# Designing a Helical Minibinder Against a Deinococcus Response Regulator

The surface that this binder covers is rich in aromatic and nonpolar side chains. One helix of the target supplies Phe128, Trp129 and Phe131, with Arg121 and Ala124 earlier in the same stretch. Another supplies Met94, Val97 and Tyr101. Between and around them lie strand residues such as Ser107 and Leu110, and loop residues such as Phe82, Pro84 and Leu136.

The target is a putative response regulator, cheY, from Deinococcus; response regulators are signalling proteins of bacteria. Every structure and every binding outcome below is computed, not measured.

Target sequence: MRPTLRILLLEPDPGDLLLVQEALSRHPAVAVTCCQCAADVLSALRDPDLTLPHLILMEPYLPKESGVDLIRTIKNDPRSGFIPLIALSSVDDMASVALAYSLGVSSYVLKPSTYKDFEARLDAMLNFWHFAGQHLPVAQ

The binder is a 91-residue helical minibinder. Its fourth helix carries most of the interface: Ile71 sits among target Asp92, Met94, Val97 and Leu110, Glu75 forms a salt bridge with target Arg121, and Arg86 hydrogen-bonds to the backbone of target Phe82. Tyr53 and Phe54, on the third helix, lie against target Phe128. This starting design is the first lead, and each candidate is compared with the lead of its moment.

Starting design: MSEELAKLLEELSEVSKEAVKAMDEGDEEKVKELKKKAKEIAKKIEKLTGNPYFADLMDAVEAGTDTEAKILLLEAYYIGKHVARRIRRSQ

Co-folded model of the target and the binder:
Amino acid sequence: MRPTLRILLLEPDPGDLLLVQEALSRHPAVAVTCCQCAADVLSALRDPDLTLPHLILMEPYLPKESGVDLIRTIKNDPRSGFIPLIALSSVDDMASVALAYSLGVSSYVLKPSTYKDFEARLDAMLNFWHFAGQHLPVAQ
Amino acid sequence: MSEELAKLLEELSEVSKEAVKAMDEGDEEKVKELKKKAKEIAKKIEKLTGNPYFADLMDAVEAGTDTEAKILLLEAYYIGKHVARRIRRSQ
């Protein structure tokens, strides 16, 4: 039996949110905290009653706020900066990709254009991070 | 297995980074060589772990545009480096 992988998910697009939630629900050893804005993310990471996630999965290009500032805040806070942060985005310009990595993003994953490919991409990624979670420290 | 996996992930990471650099320099023969090497390493990781993630990633590199391939190779570089580092710190 695989240990539960705790994921904090930030996806402001309702369609993509449903798609990611459906993919995550197919993995019974995954527990998801869903967020729709930066404030939700920061509240979840700062709540002393909540266990920190093993992994943050987020869209860095938010409709009404700076995802760059959010990533910077998460990575500069010693309590959350060690958590791997995966950018999941449709933005494919190399300057945007390079910026994300310079902020400390662990992986930049380009969203595939079809639902079938997106679901398959998420499944492969989740299976790998679930495997890798067996080699990652539990929250410090 | 942990040391063998960390070593393969480090090798994949370096080859993937070198492939992106070769693509930026327009060195088509080196790109072809490095993509082939990355796929070979990814298959070793799959054999060792039973997990096809990196092998599937290298298939996507072959199928994608140059921009998609760079993003996918950067993904392999950063994930491989990150996970290898975590494995080594846990030993």

## Asn51 to Met, Tyr53 to Lys, Glu75 to Val

This candidate changes a loop residue, a third-helix residue and a fourth-helix residue. It is predicted to impair binding by a large margin, so the starting design remains the current lead. In the lead, Asn51 rests on target Phe128, Tyr53 lies against target Ala124, Met125 and Phe128, and Glu75 pairs with target Arg121. The variant yields no reliable predicted complex, so its new contacts cannot be read. One plausible factor is that Val75 has no charge to offer Arg121, but the substitutions are not separated.

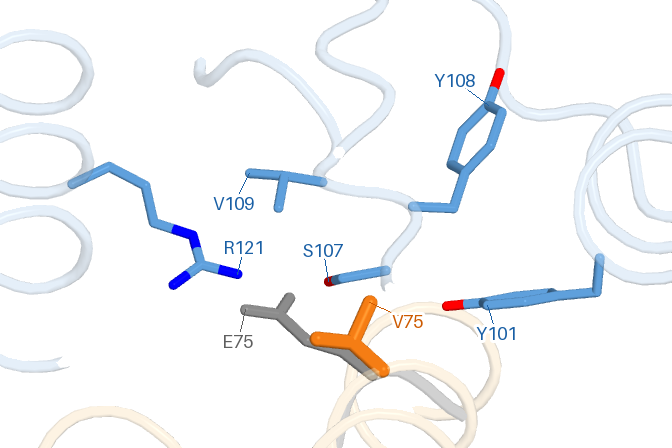
Glu75 to Val laid onto the earlier design's pose, with the old side chain in gray, the new one in orange, and target Tyr101, Ser107, Tyr108, Val109 and Arg121 in blue. In every panel, a dashed line is a polar contact in that particular model; some don't hold up in repeat predictions, and the text doesn't count them.

## Tyr78 to His, Ile79 to Val

Both substitutions fall on the fourth helix, at neighboring positions facing the target. The predicted effect is positive, and this candidate becomes the current lead. Tyr78 touches target Tyr101, and His78, also aromatic, keeps that contact. Ile79 reaches target Ser107, Phe128 and Trp129, while the smaller Val79 retains only Phe128. The contacts do not explain the gain, and the pair cannot be credited separately.

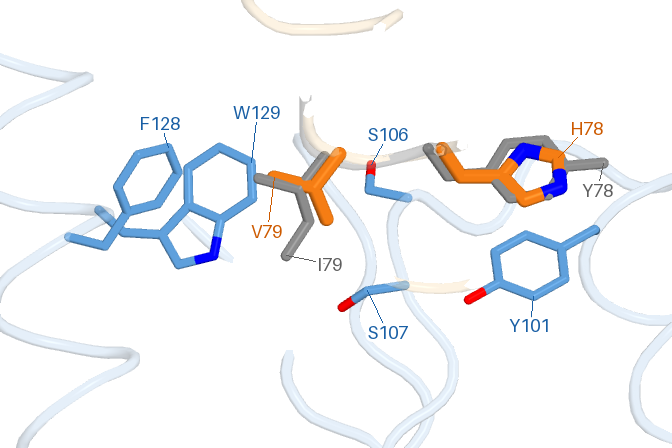
Tyr78 to His and Ile79 to Val, with target Tyr101, Ser106, Ser107, Phe128 and Trp129.

## Leu74 to Gln, Glu75 to Gln, Arg86 to Phe

Three fourth-helix positions change together here. Predicted affinity falls sharply, and the lead stays as it was. Leu74 makes light contact with target Met94, Val97 and Tyr101; Glu75 touches target Ser107 and holds the salt bridge to Arg121; Arg86 hydrogen-bonds to the backbone of target Phe82 and Pro137. No trustworthy pose emerges for the variant. The loss may owe something to charge, since neither Gln75 nor Phe86 carries any, though no single substitution can be blamed.

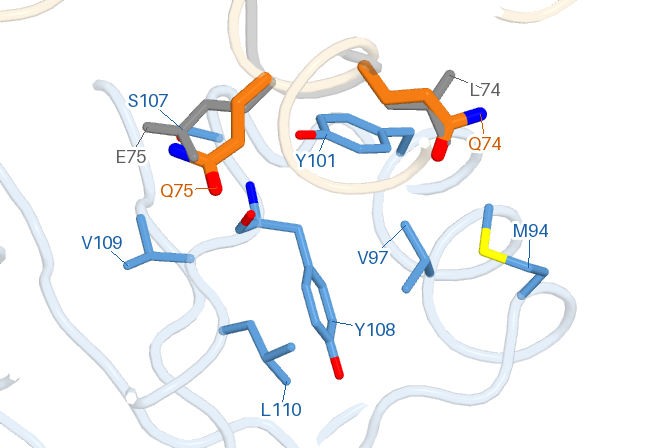
Leu74 to Gln and Glu75 to Gln, with target Met94, Val97, Tyr101, Ser107, Tyr108, Val109 and Leu110.

## Asn51 to Ala, Ser90 to Gln

One substitution is in the loop before the third helix, the other near the binder's C-terminus. Predicted binding is essentially unchanged, and the candidate is not carried forward. Asn51 hydrogen-bonds to the backbone of target Asn127 and rests on Phe128; Ala51 keeps only the Phe128 contact. Ser90 has no steady partner, whereas Gln90 lies against target Pro137. A small loss and a small gain of contact may offset each other.

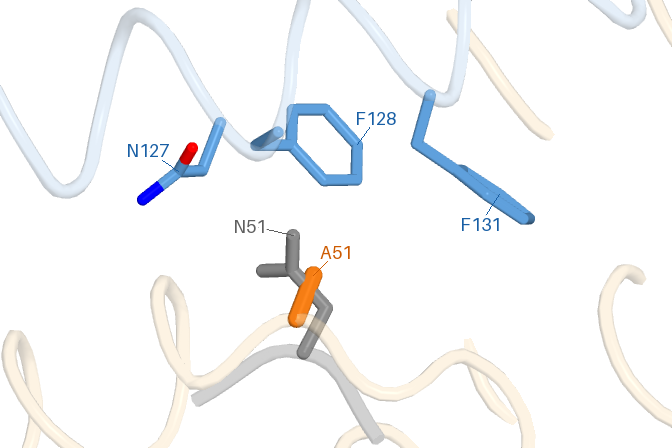
Asn51 to Ala, with target Asn127, Phe128 and Phe131.

## Asn51 to Ala, His82 to Leu, Ser90 to Gln

This candidate repeats the previous pair and adds a substitution in the middle of the fourth helix's contact face. It is predicted to improve binding, and it becomes the current lead. His82 touches target Trp129; Leu82 meets both Pro84 and Trp129. Gln90 now hydrogen-bonds to target His135, while Ala51 only grazes Asn127. Because the pair without Leu82 brings no clear change, the comparison points to Leu82 as the source of the predicted gain, at least in this company. A nonpolar side chain plausibly suits the proline and tryptophan there.

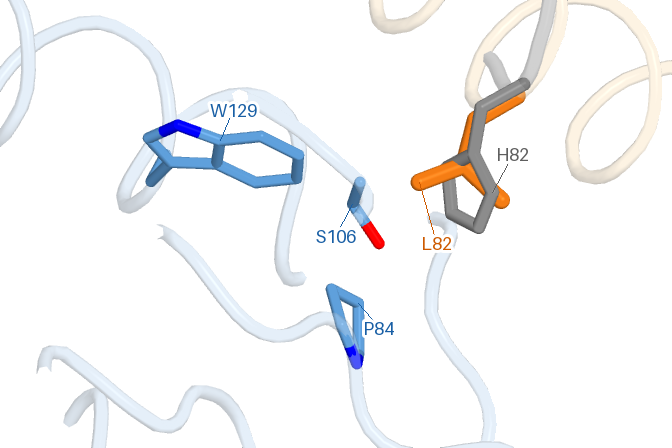
His82 to Leu, with target Pro84, Ser106 and Trp129.

## Met23 to Phe, Lys35 to Ile

These substitutions lie on the first and second helices, and no clear change in binding is predicted. The lead is kept. Neither the old nor the new side chains have a steady contact with the target, which fits the flat result. Small shifts appear elsewhere, with Ala51 meeting target Phe128 and Arg86 meeting His135, but they bring no predicted benefit.

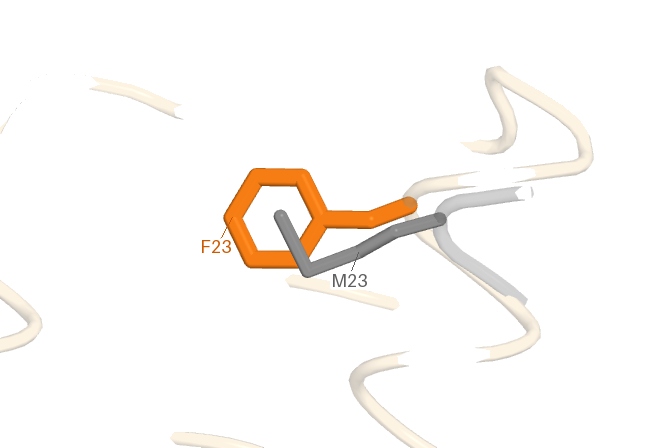
Met23 to Phe, with no target residue close enough to be drawn.

## Leu74 to Gln, His78 to Asn, Arg86 to Lys

All three positions are on the fourth helix. A large predicted loss follows, and the lead is retained. Gln74 still touches target Tyr101, but Asn78 leaves that ring, hydrogen-bonding instead to the backbone of target Val105 and resting on Ser106. Arg86 gives up its hydrogen bond to the backbone of Phe82 and its contact with Leu136; Lys86 only brushes Pro137 and Ala139. New hydrogen bonds, from Ile71's backbone to Tyr101 and from Glu75 to Ser107, do not rescue the prediction. Losing the Arg86 contacts may contribute: lysine keeps the positive charge but not the interactions.

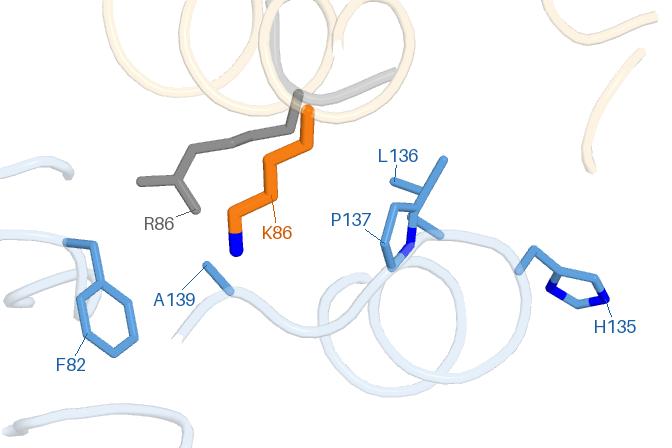
Arg86 to Lys, with target Phe82, His135, Leu136, Pro137 and Ala139.

## Tyr53 to Asp, Ile71 to Leu, Leu72 to Gln

One substitution is on the third helix and two are on the fourth. The candidate is predicted to impair binding severely and is set aside. Tyr53 covers target Met125 and Phe128; Asp53 touches Asn127 and Phe128 and hydrogen-bonds to the backbone of Phe128. Leu71 keeps Met94, Val97 and Leu110 but drops Asp92, and Gln72 loses a faint contact with Arg121. Val83 also leaves Trp129 and Ala132. A charged side chain is probably a poor replacement for an aromatic one beside Phe128, though the three effects are not isolated.

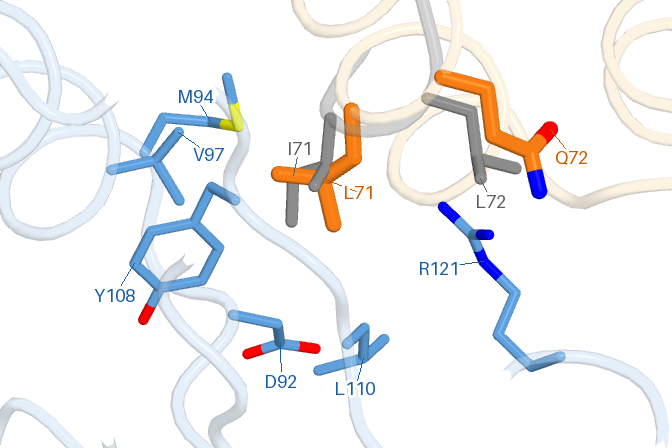
Ile71 to Leu and Leu72 to Gln, with target Asp92, Met94, Val97, Tyr108, Leu110 and Arg121.

## Val83 to Phe, Ile87 to Met

Here two nonpolar residues on the fourth helix give way to larger or longer ones. Predicted affinity falls, and the lead stays in place. Phe83 keeps Val83's contacts with target Phe128, Trp129 and Ala132 and adds Leu136. Met87 trades His135 for Leu136. Meanwhile Leu5 loses Phe131, Val79 loses Phe128, and Leu82 loses Pro84. The bulk of Phe83 may disturb these neighbors, so that its own added contact does not pay.

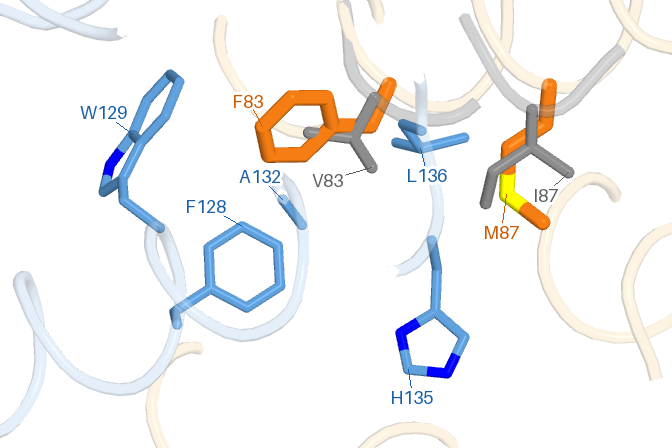
Val83 to Phe and Ile87 to Met, with target Phe128, Trp129, Ala132, His135 and Leu136.

## Glu75 to Lys, Arg86 to Lys, Gln90 to Met

This candidate alters three polar positions along the fourth helix. The predicted effect is strongly negative, and the lead does not change. In the lead, Glu75 pairs with target Arg121, Arg86 hydrogen-bonds to the backbone of Phe82 and touches Leu136, and Gln90 hydrogen-bonds to His135. The variant's pose is too uncertain to interpret. Lys75 would place a positive charge where a negative one had faced Arg121, a likely source of repulsion, but the other two substitutions may matter as well.

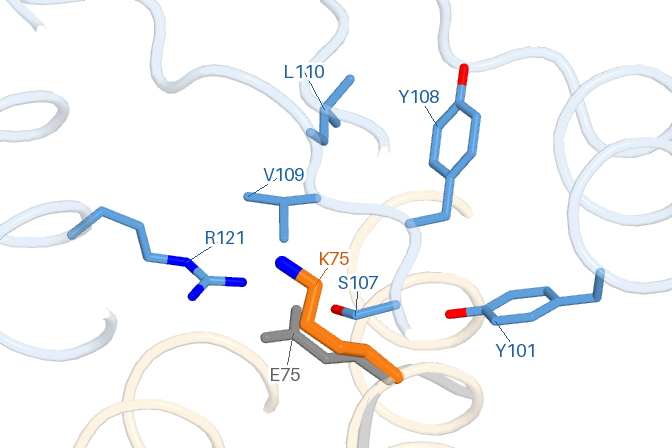
Glu75 to Lys laid onto the earlier design's pose, with target Tyr101, Ser107, Tyr108, Val109, Leu110 and Arg121.

## Asp56 to Trp, Glu68 to Val, Leu74 to Val

The first substitution is on the third helix and the others are on the fourth. A large loss in binding is predicted, leaving the lead as it was. Trp56 gains contact with target Arg121 and Ala124, where Asp56 only skimmed Ala124. Val68 touches Leu110 as faintly as Glu68 did, and Val74 stays on Tyr101. Yet Leu82 loses both Pro84 and Trp129, and Val83 loses Ala132. Those distant losses may outweigh the new tryptophan contacts.

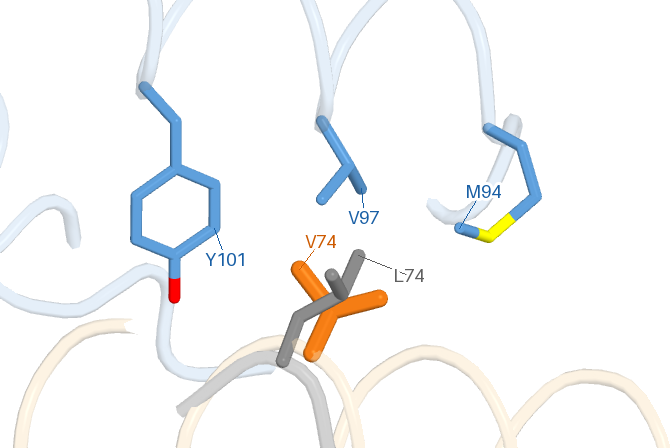
Leu74 to Val, with target Met94, Val97 and Tyr101.

## Glu75 to Asn, Ile87 to Thr, Gln90 to Lys

These substitutions run from the middle of the fourth helix to its end. Predicted affinity drops heavily, and the lead is kept. Asn75 hydrogen-bonds to target Ser107 but gives up the salt bridge with Arg121. Thr87 exchanges Ile87's contact with His135 for a faint one with Leu136. Lys90 touches His135 and Pro137 without Gln90's hydrogen bond. Leu82 leaves Pro84, and Val83 leaves Trp129 and Ala132. The missing charge at position 75 is one plausible cause among several.

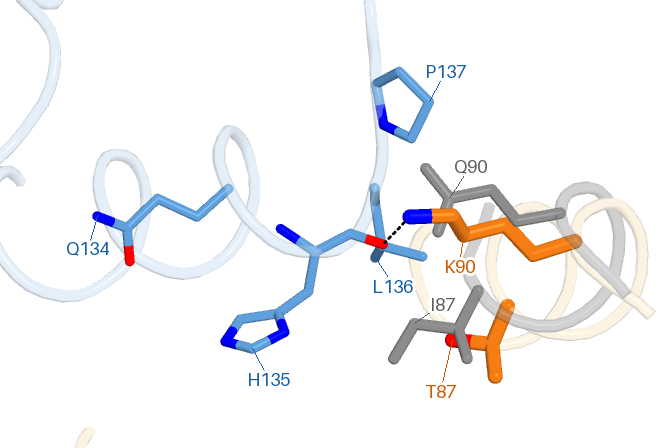
Ile87 to Thr and Gln90 to Lys, with target Gln134, His135, Leu136 and Pro137.

## Ala60 to Gly, Thr67 to Ile

Position 60 is on the third helix and position 67 is near the start of the fourth. No clear difference in binding is predicted, and the lead stands. Residue 60 has no steady target contact in either form. Thr67 touches target Met94, whereas Ile67 touches Asp92. Glu75 gains Ser107, but Leu82 loses Trp129, Val83 loses Ala132, and Gln90 no longer lies against His135. Why these losses carry no visible predicted cost is unclear from the contacts.

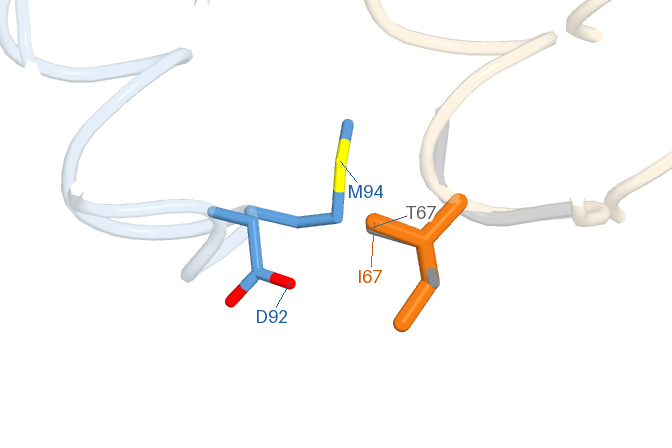
Thr67 to Ile in the candidate with Ala60 to Gly, with target Asp92 and Met94.

## Ser2 to Met, Thr67 to Ile

Isoleucine at position 67 appears again, now with a substitution at the start of the first helix. Binding is predicted to stay about level, and the lead is not replaced. Met2 gains contact with target His135, where Ser2 had none. Ile67 again moves from Met94 to Asp92, and Leu82 loses Pro84 while Glu75 gains Ser107. The exchange of contacts may simply balance out.

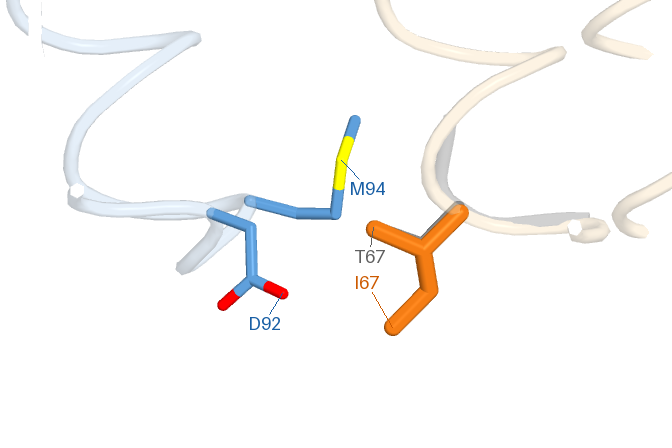
Thr67 to Ile in the candidate with Ser2 to Met, with target Asp92 and Met94.

## Tyr53 to Arg, Glu68 to Leu

This candidate changes the third-helix aromatic and a residue at the edge of the fourth helix's contact face. It is predicted to weaken binding greatly, and the lead holds. Tyr53's contacts with target Met125 and Phe128 vanish, and Arg53 only grazes Asp123. Leu68 meets Leu110 as lightly as Glu68 did. Ile71 loses Met94, Leu74 loses Tyr101, and Leu82 loses Pro84. Removing the aromatic side chain from a nonpolar patch probably contributes.

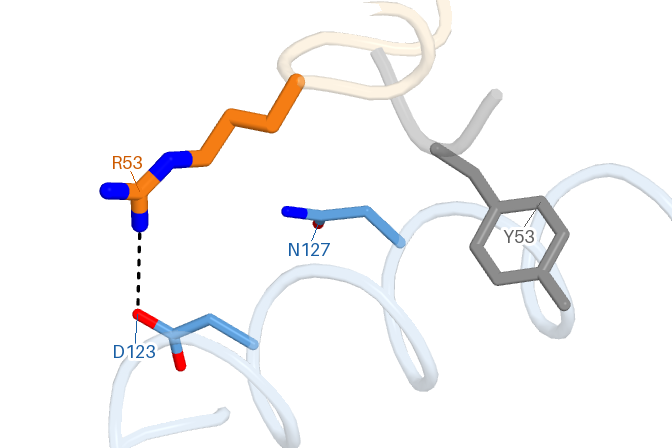
Tyr53 to Arg, with the old binder laid onto the new pose and target Asp123 and Asn127 drawn.

## Tyr53 to Val, Glu68 to Met

The same two positions change, this time both to nonpolar residues. The predicted loss is again large, and the candidate is not adopted. Val53 retains target Phe128 but not Met125, while Met68 makes firmer contact with Leu110. Leu74 loses Tyr101, Val79 loses Trp129, and Leu82 loses Pro84. Valine is smaller than tyrosine and not aromatic, so it may cover this patch less well, although the role of Met68 remains unresolved.

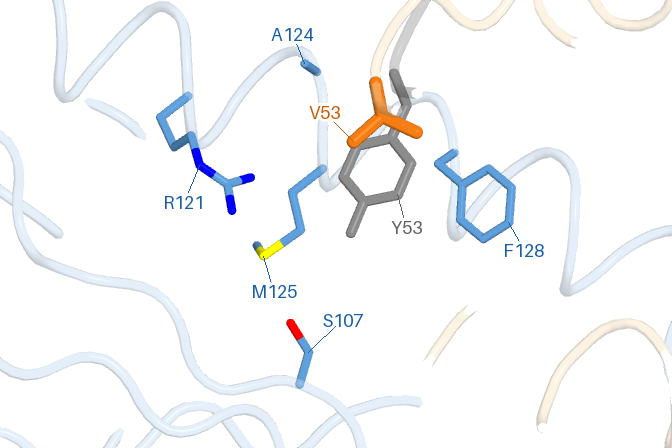
Tyr53 to Val, with target Ser107, Arg121, Ala124, Met125 and Phe128.

## The overall best design

The best design is the lead established with Leu82. It differs from the start by Asn51 to Ala, Tyr78 to His, Ile79 to Val, His82 to Leu and Ser90 to Gln, and its predicted binding is far better than the starting design's.

Best design: MSEELAKLLEELSEVSKEAVKAMDEGDEEKVKELKKKAKEIAKKIEKLTGAPYFADLMDAVEAGTDTEAKILLLEAYHVGKLVARRIRRQQ

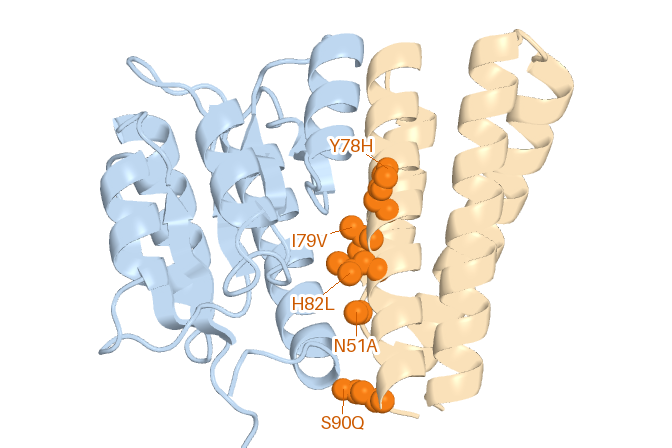
The whole complex, with the target in pale blue, the binder in pale orange, and the side chains that differ from the start as orange spheres.

## What this target wants from a binder

The predictions favor a fourth helix with a nonpolar face and a few well-placed polar groups. Leucine at position 82, against target Pro84 and Trp129, has the clearest support, because a closely matched candidate isolates it. Valine at 79 and histidine at 78 belong to a favorable pair whose shares are unknown.

Position 75 appears to need a negative charge opposite target Arg121: valine, glutamine, lysine and asparagine all accompany large predicted losses, though always alongside other substitutions. With the same caution, arginine is favored at 86, where neither phenylalanine nor lysine fares well, and tyrosine at 53, where lysine, aspartate, arginine and valine all coincide with large losses. Leucine at 74 and isoleucine at 71 are also best kept, as are the modest Val83 and Ile87; added bulk at 83 and 87 together is predicted to hurt.

Other positions are more forgiving. Alanine at 51 and glutamine at 90 are tolerated together, and isoleucine at 67 changes little in either pairing. Substitutions away from the target, such as those at 23 and 35, offer no clear predicted benefit.

The predictions advise against removing the charge at 75, replacing the aromatic at 53, or judging a substitution by its new contacts alone: several candidates gain contacts locally while the rest of the interface loosens.